The surface this nanobody covered lay near the N-terminus of its target, a ribosomal subunit interface protein from Pseudobdellovibrionaceae. It took in a stretch of loop, part of a strand and one face of a glutamate-rich helix.

Target sequence: MIGATEGVSMDKLQIIWGDLERTEAIESHIFERAEKILSFSPKATNLVVNLKTINNTASAGVNTFAVNVELRLPNHQDVRAEKTGEDVYRLMTDAQHAILTQVKSKKEQHLI

Starting nanobody: QVQLVESGGGLVQAGGSLKVSCAASGRISRFYMMAWFRQAPGKEREFVSGIRWSGLTEYADSVKGRFTISRDNTKNTVSLQMDSLKPEDTAVYYCAAMKLYEKDTSDPSNYDYWGQGTQVTVSS

Residues are numbered sequentially along each chain, not by an antibody scheme. All structures and changes in binding were computed, and none was confirmed by measurement. Each variant was built on the best design so far, the incumbent, and compared with it.

## Variant 1: R30Y and W53F

The binder's Arg30, in CDR1, hydrogen-bonded to the backbone of target Ala4 and Thr5 and rested against Gly7. Its Trp53, in CDR2, packed against target Leu13, Ile15, Glu27 and Phe31. Together, R30Y and W53F were predicted to be unfavorable for binding. No reliable pose emerged, so neither mutation could be singled out, and the starting design remained the incumbent.

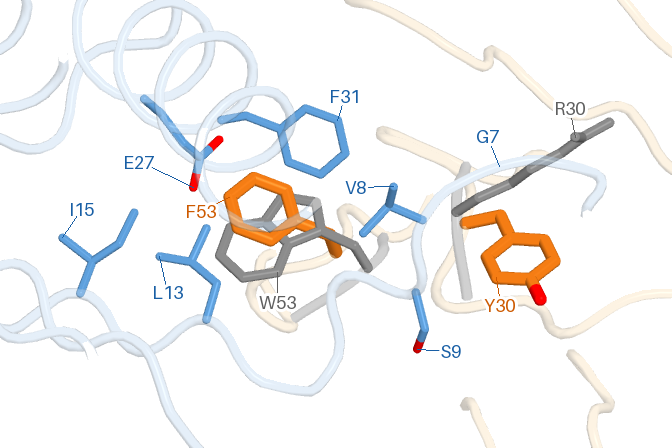
R30Y and W53F near target Gly7, Leu13, Ile15 and Phe31, with old side chains gray, new ones orange and target residues blue. Here and below, any dashes link polar atoms that lie close in one sampled model; some don't hold up in repeat predictions, and the text doesn't count them.

## Variant 2: F31Y and Y101Q

The binder's Phe31, in CDR1, only grazed the target's own Phe31. Tyr101, in CDR3, hydrogen-bonded to target Glu24 and lay against Glu24 and Ser28. The double mutant was expected to bind far less avidly than the incumbent. Its placement was uncertain, but glutamine lacks the broad ring that lay on the helix, which may have contributed.

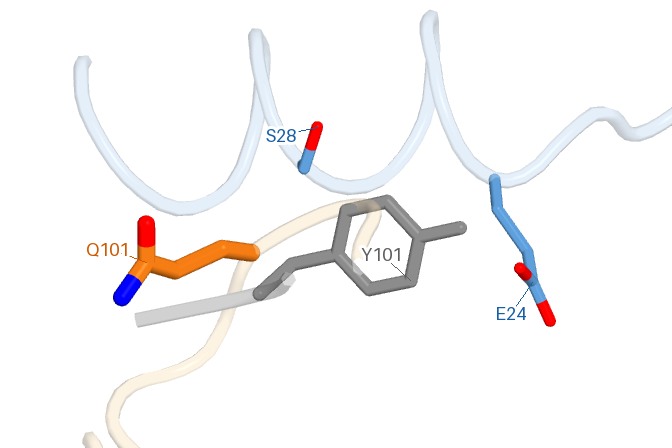
Y101Q overlaid on the earlier pose, beside target Glu24 and Ser28.

## Variant 3: R52Y and Y101K

The binder's Arg52, in CDR2, formed salt bridges with target Glu24 and Glu27, while Tyr101 covered Glu24 and Ser28. With both replaced, predicted engagement faded sharply, and the complex could not be modelled with confidence. A lysine near glutamates sounds attractive, but its charge may have been a poor exchange for a ring.

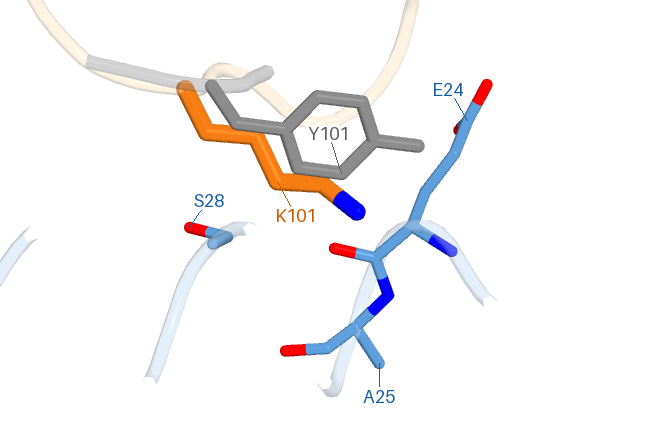
Y101K with target Glu24, Ala25 and Ser28.

## Variant 4: Y101V

Consider Y101V, which changed only the binder tyrosine on target Glu24 and Ser28. It worsened predicted binding and left no dependable pose. This isolated position 101: valine is short and cannot hydrogen-bond through its side chain, so it probably replaced neither the tyrosine's reach nor its hydroxyl.

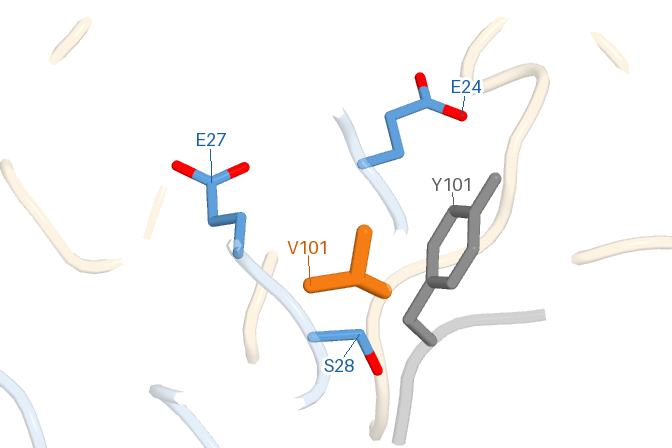
Y101V with target Glu24, Glu27 and Ser28.

## Variant 5: F31E and Y32L

Next to the binder's lightly engaged Phe31, Tyr32 hydrogen-bonded to target Glu27 and packed against target Phe31. The two substitutions greatly reduced predicted affinity, and the binding geometry was unresolved. Leucine could not keep that hydrogen bond, and glutamate brought negative charge toward an acidic helix. Either could have mattered.

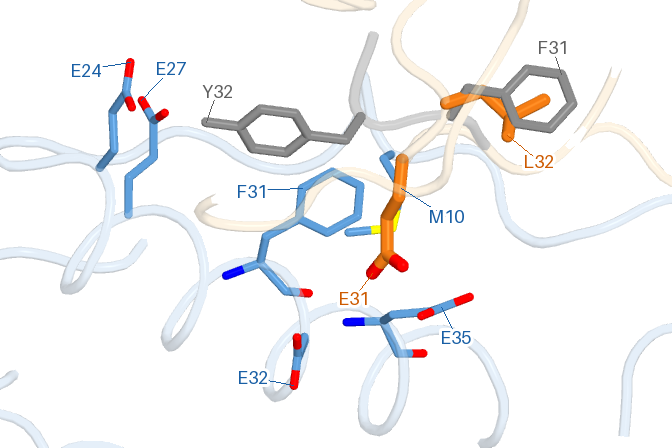
F31E and Y32L overlaid on the earlier pose, near target Glu27, Phe31, Glu32 and Glu35.

## Variant 6: F31R and K99F

The binder's Phe31 and its CDR3 residue Lys99 each made only glancing contact with target Phe31. The pair of mutations was strongly unfavorable for predicted binding, with no trustworthy pose. Such faint contacts did not explain the loss, though the original residues may have helped shape the binder's loops.

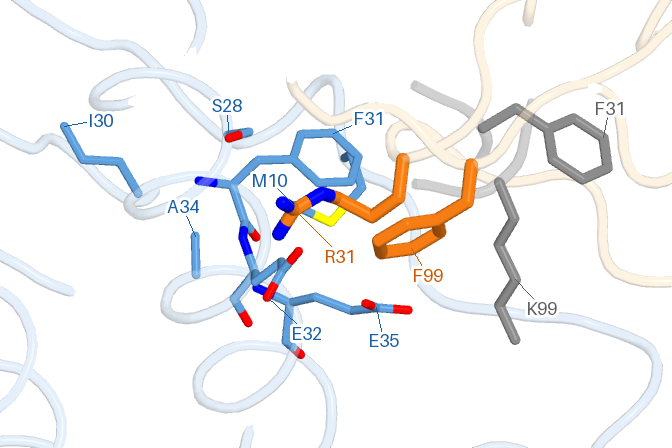
F31R and K99F overlaid on the earlier pose, near target Phe31, Glu32 and Glu35.

## Variant 7: R52Y and W53M

These CDR2 mutations replaced the arginine paired with target Glu24 and Glu27 and the tryptophan on Leu13, Ile15, Glu27 and Phe31. The mutant was expected to bind much less avidly than the incumbent and could not be placed reliably. Flexible methionine may have suited the hydrophobic patch less well than a flat ring, although its effect was not isolated.

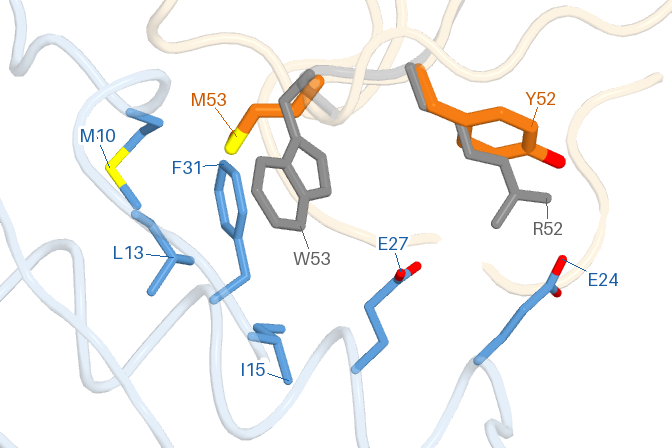
R52Y and W53M overlaid on the earlier pose, with target Leu13, Ile15, Glu24, Glu27 and Phe31.

## Variant 8: Y32Q

Y32Q alone replaced the binder tyrosine that hydrogen-bonded to target Glu27 and leaned on target Phe31. Modelled engagement fell steeply, and no clear pose remained. Glutamine can also donate a hydrogen bond, so the ring's shape and packing probably mattered beyond simple polarity.

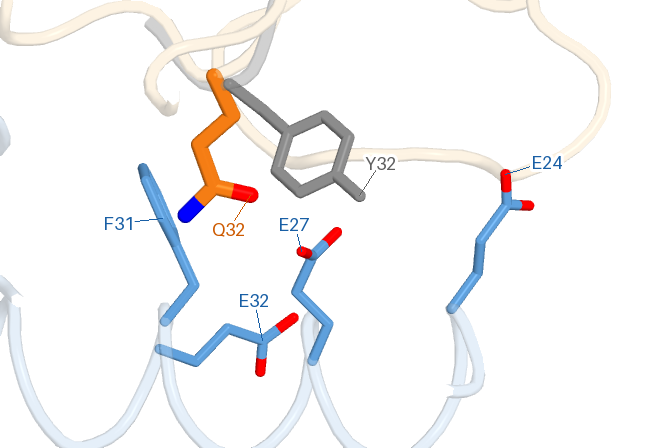
Y32Q overlaid on the earlier pose, with target Glu27 and Phe31.

## Variant 9: W53F and K99R

Take W53F, at the binder residue on target Leu13, Ile15, Glu27 and Phe31, with K99R, at the lysine skimming target Phe31. This combination improved predicted binding and became the incumbent.

Phe53 kept all four of the tryptophan's partners, and Arg99 formed a salt bridge with target Glu35. The binder's Ser29 and Tyr32 also gained packing against target Ser9 and Ser28, respectively. A smaller ring apparently sufficed, while arginine's reach may have helped, but the credit could not be divided. Since W53F was tolerated here, R30Y became the likelier culprit in variant 1.

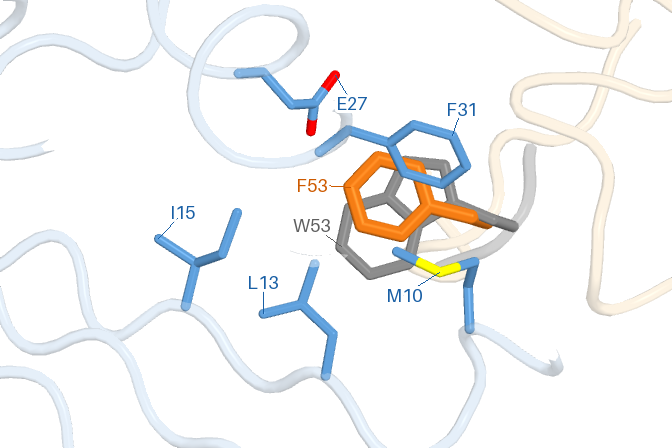
W53F with target Met10, Leu13, Ile15, Glu27 and Phe31.

## Variant 10: F53M and R99E

The binder's Phe53 sat on the hydrophobic patch, and Arg99 paired with target Glu35. Replacing both sharply reduced predicted affinity and gave no convincing pose, so the incumbent stayed. Glutamate at 99 would be expected to repel Glu35, and methionine again removed the ring at 53.

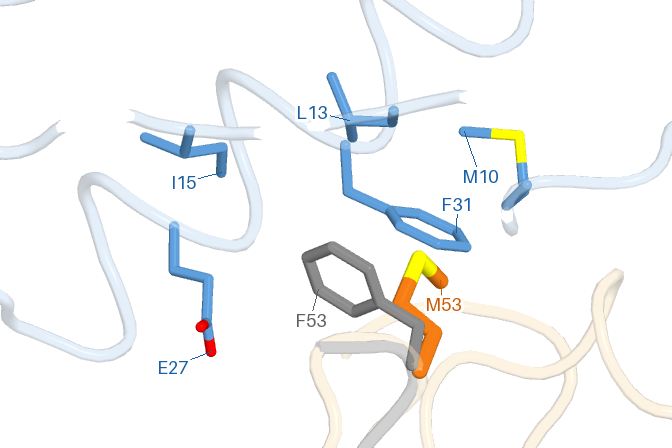
F53M overlaid on the earlier pose, with target Leu13, Ile15, Glu27 and Phe31.

## Variant 11: R30S and R52Y

In the incumbent, Arg30 packed against target Glu6 and Gly7, and Arg52 still bridged to Glu24 and Glu27. R30S with R52Y was highly favorable for predicted binding, and both were carried forward.

Ser30 kept the contact with Gly7. Tyr52 hydrogen-bonded to Glu24 and packed against target Arg22, which the binder's Leu56 now touched too, while Phe53 lost contact with Ile15. Tyrosine may have let CDR2 settle against Arg22, where an arginine would meet like charge, and serine may have fitted more easily beside the target loop. R52Y had also appeared in variants 3 and 7, suggesting that its partners or the different background caused those losses.

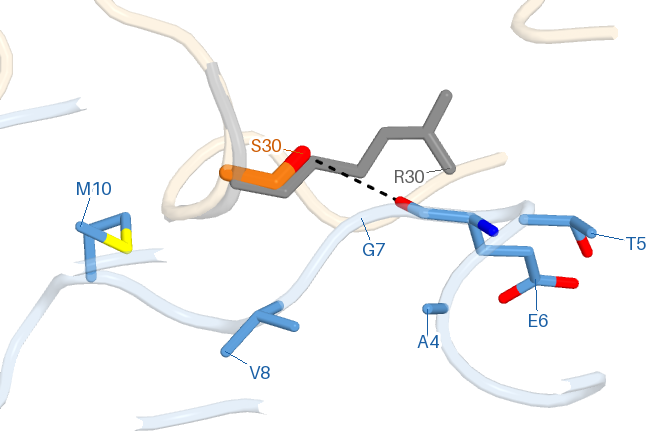
R30S beside the target loop, including Glu6, Gly7 and Val8.

## Variant 12: L56G

L56G removed the CDR2 side chain that packed against target Arg22. The mutant was expected to bind far less avidly than the incumbent, and its pose was uncertain. Leucine can cover the nonpolar part of an arginine side chain, whereas glycine offers no such surface and may also have loosened the loop.

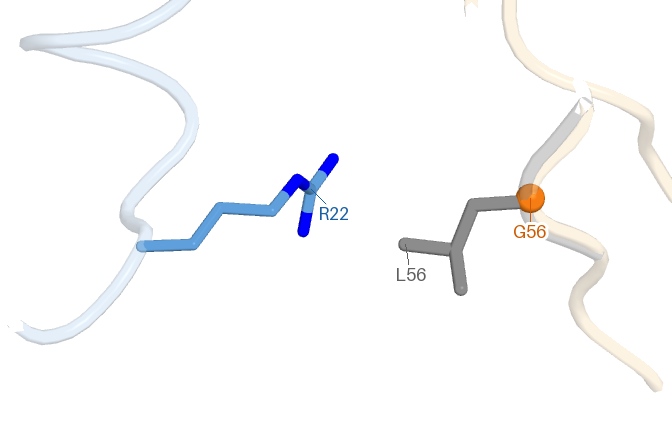
L56G overlaid on the earlier pose, beside target Arg22.

## Variant 13: L100R

The binder's Leu100, in CDR3, packed against target Phe31 and Glu32. With L100R, predicted engagement intensified, and this variant became the incumbent.

Arg100 kept the packing on Glu32 and formed a salt bridge with Glu35, but no longer packed on Phe31. The binder's Arg99 lost its own bridge to Glu35, and framework Asn73 lost a hydrogen bond to target Asp11. Position 100 was perhaps the better place for a positive charge, since one side chain there could reach both glutamates.

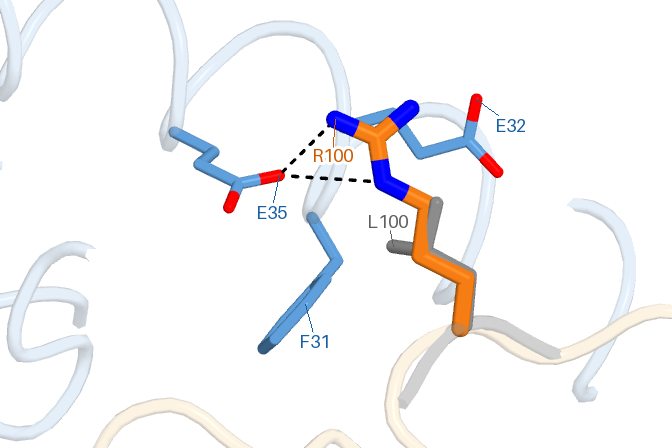
L100R with target Phe31, Glu32 and Glu35.

## Variant 14: S29R

Now consider S29R, in CDR1. The binder's Ser29 hydrogen-bonded to target Ser9, packed against Ser9 and Asp11, and shared a backbone hydrogen bond with Met10. The mutation worsened predicted binding and was not kept.

Arg29 made no lasting target contact, and the binder's Arg27 and Ser30 lost their hold on the target loop. Ser30 and Arg99 instead reached target Glu35, and Tyr32 touched Glu24, but these gains apparently did not compensate. The long side chain probably disrupted a close fit between the two loops.

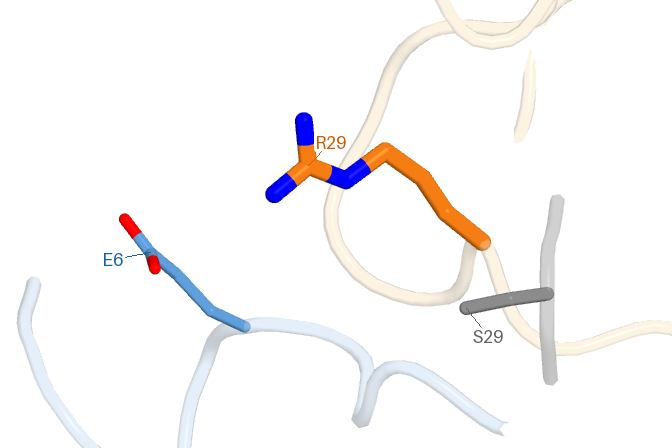
S29R near target Glu6, with the old binder overlaid on the new pose.

## Variant 15: Y52R and S109E

The binder's Tyr52 packed against target Arg22 and hydrogen-bonded to Glu24, while Ser109, in CDR3, had no stable target contact. The substitutions greatly reduced predicted affinity.

Arg52 regained its salt bridges with Glu24 and Glu27, but neither it nor Leu56 packed on Arg22. Glu109 made no lasting contact either. The packing around Arg22 therefore seemed worth more than the bridges, although the added negative charge at 109 could also have hurt.

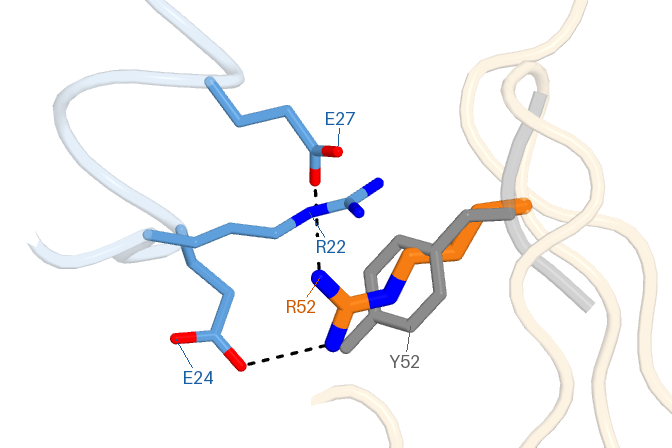
Y52R with target Arg22, Glu24 and Glu27.

## Variant 16: Y32L and L56N

The binder's Tyr32 hydrogen-bonded to target Glu27 and packed against Glu27, Ser28 and Phe31, while Leu56 covered Arg22. Changing both was strongly unfavorable for predicted binding and left the pose in doubt. Leucine lacks the ring and hydroxyl, and asparagine offers little nonpolar surface, so both sites may have suffered.

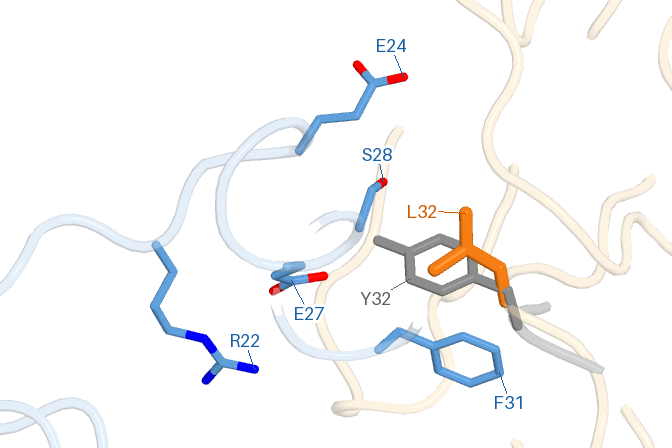
Y32L with target Glu27, Ser28 and Phe31.

## Variant 17: F31L and Y101Q

The binder's Phe31 still only brushed target Phe31, and Tyr101 packed against Glu24 and Ser28. This mutant was expected to bind much less avidly than the incumbent, and no firm pose was found. Losing the ring at 101 was a plausible cause, as in earlier variants, though F31L may have contributed.

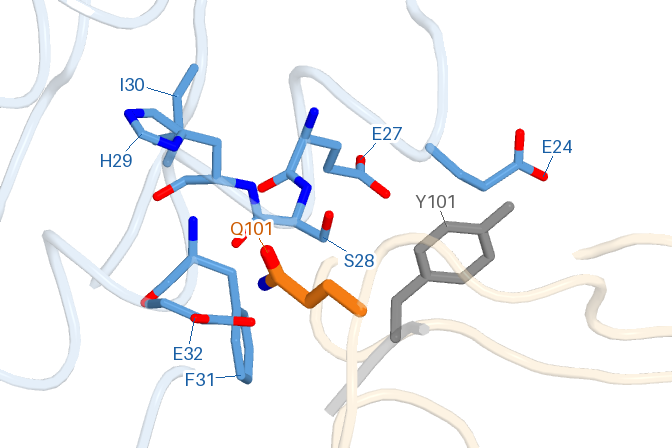
Y101Q overlaid on the earlier pose, near target Glu24, Glu27 and Ser28.

## What the target wants

The best design was variant 13, carrying R30S, R52Y, W53F, K99R and L100R. It was predicted to bind far better than the starting nanobody, with a confidently modelled interface.

Final nanobody: QVQLVESGGGLVQAGGSLKVSCAASGRISSFYMMAWFRQAPGKEREFVSGIYFSGLTEYADSVKGRFTISRDNTKNTVSLQMDSLKPEDTAVYYCAAMRRYEKDTSDPSNYDYWGQGTQVTVSS

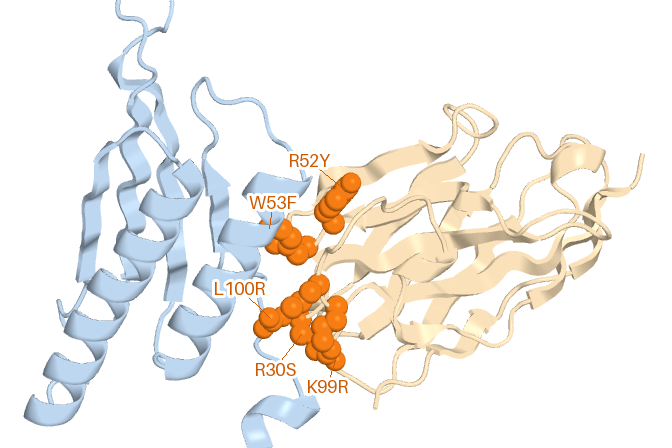
The final complex, with the target pale blue, the binder pale orange and the side chains that differ from the start as orange spheres.

The predictions favored aromatic side chains along the target helix: binder Tyr32 on Glu27, Ser28 and Phe31, Tyr101 on Glu24 and Ser28, and Phe53 on Leu13, Glu27 and Phe31. They also favored Tyr52 and nonpolar Leu56 against target Arg22, with the tyrosine hydrogen-bonding to Glu24.

At the target's N-terminal loop, the preferred designs had small serines at binder positions 29 and 30, alongside Arg27, which in the final model paired with Glu6 and contacted Gly7 and Ser9. Positive charge was favored at binder position 100, beside target Glu32 and Glu35. Arg99 was retained, but its separate value was unclear.

The predictions argued against removing the rings at 32, 53 or 101, stripping the side chain from 56, or putting arginine at 29. Every variant that replaced binder Phe31 or added a glutamate also fared worse, though always with a second mutation present. Even on this acidic surface, the models favored positive charge only in particular places, and salt bridges did not reliably make up for lost packing.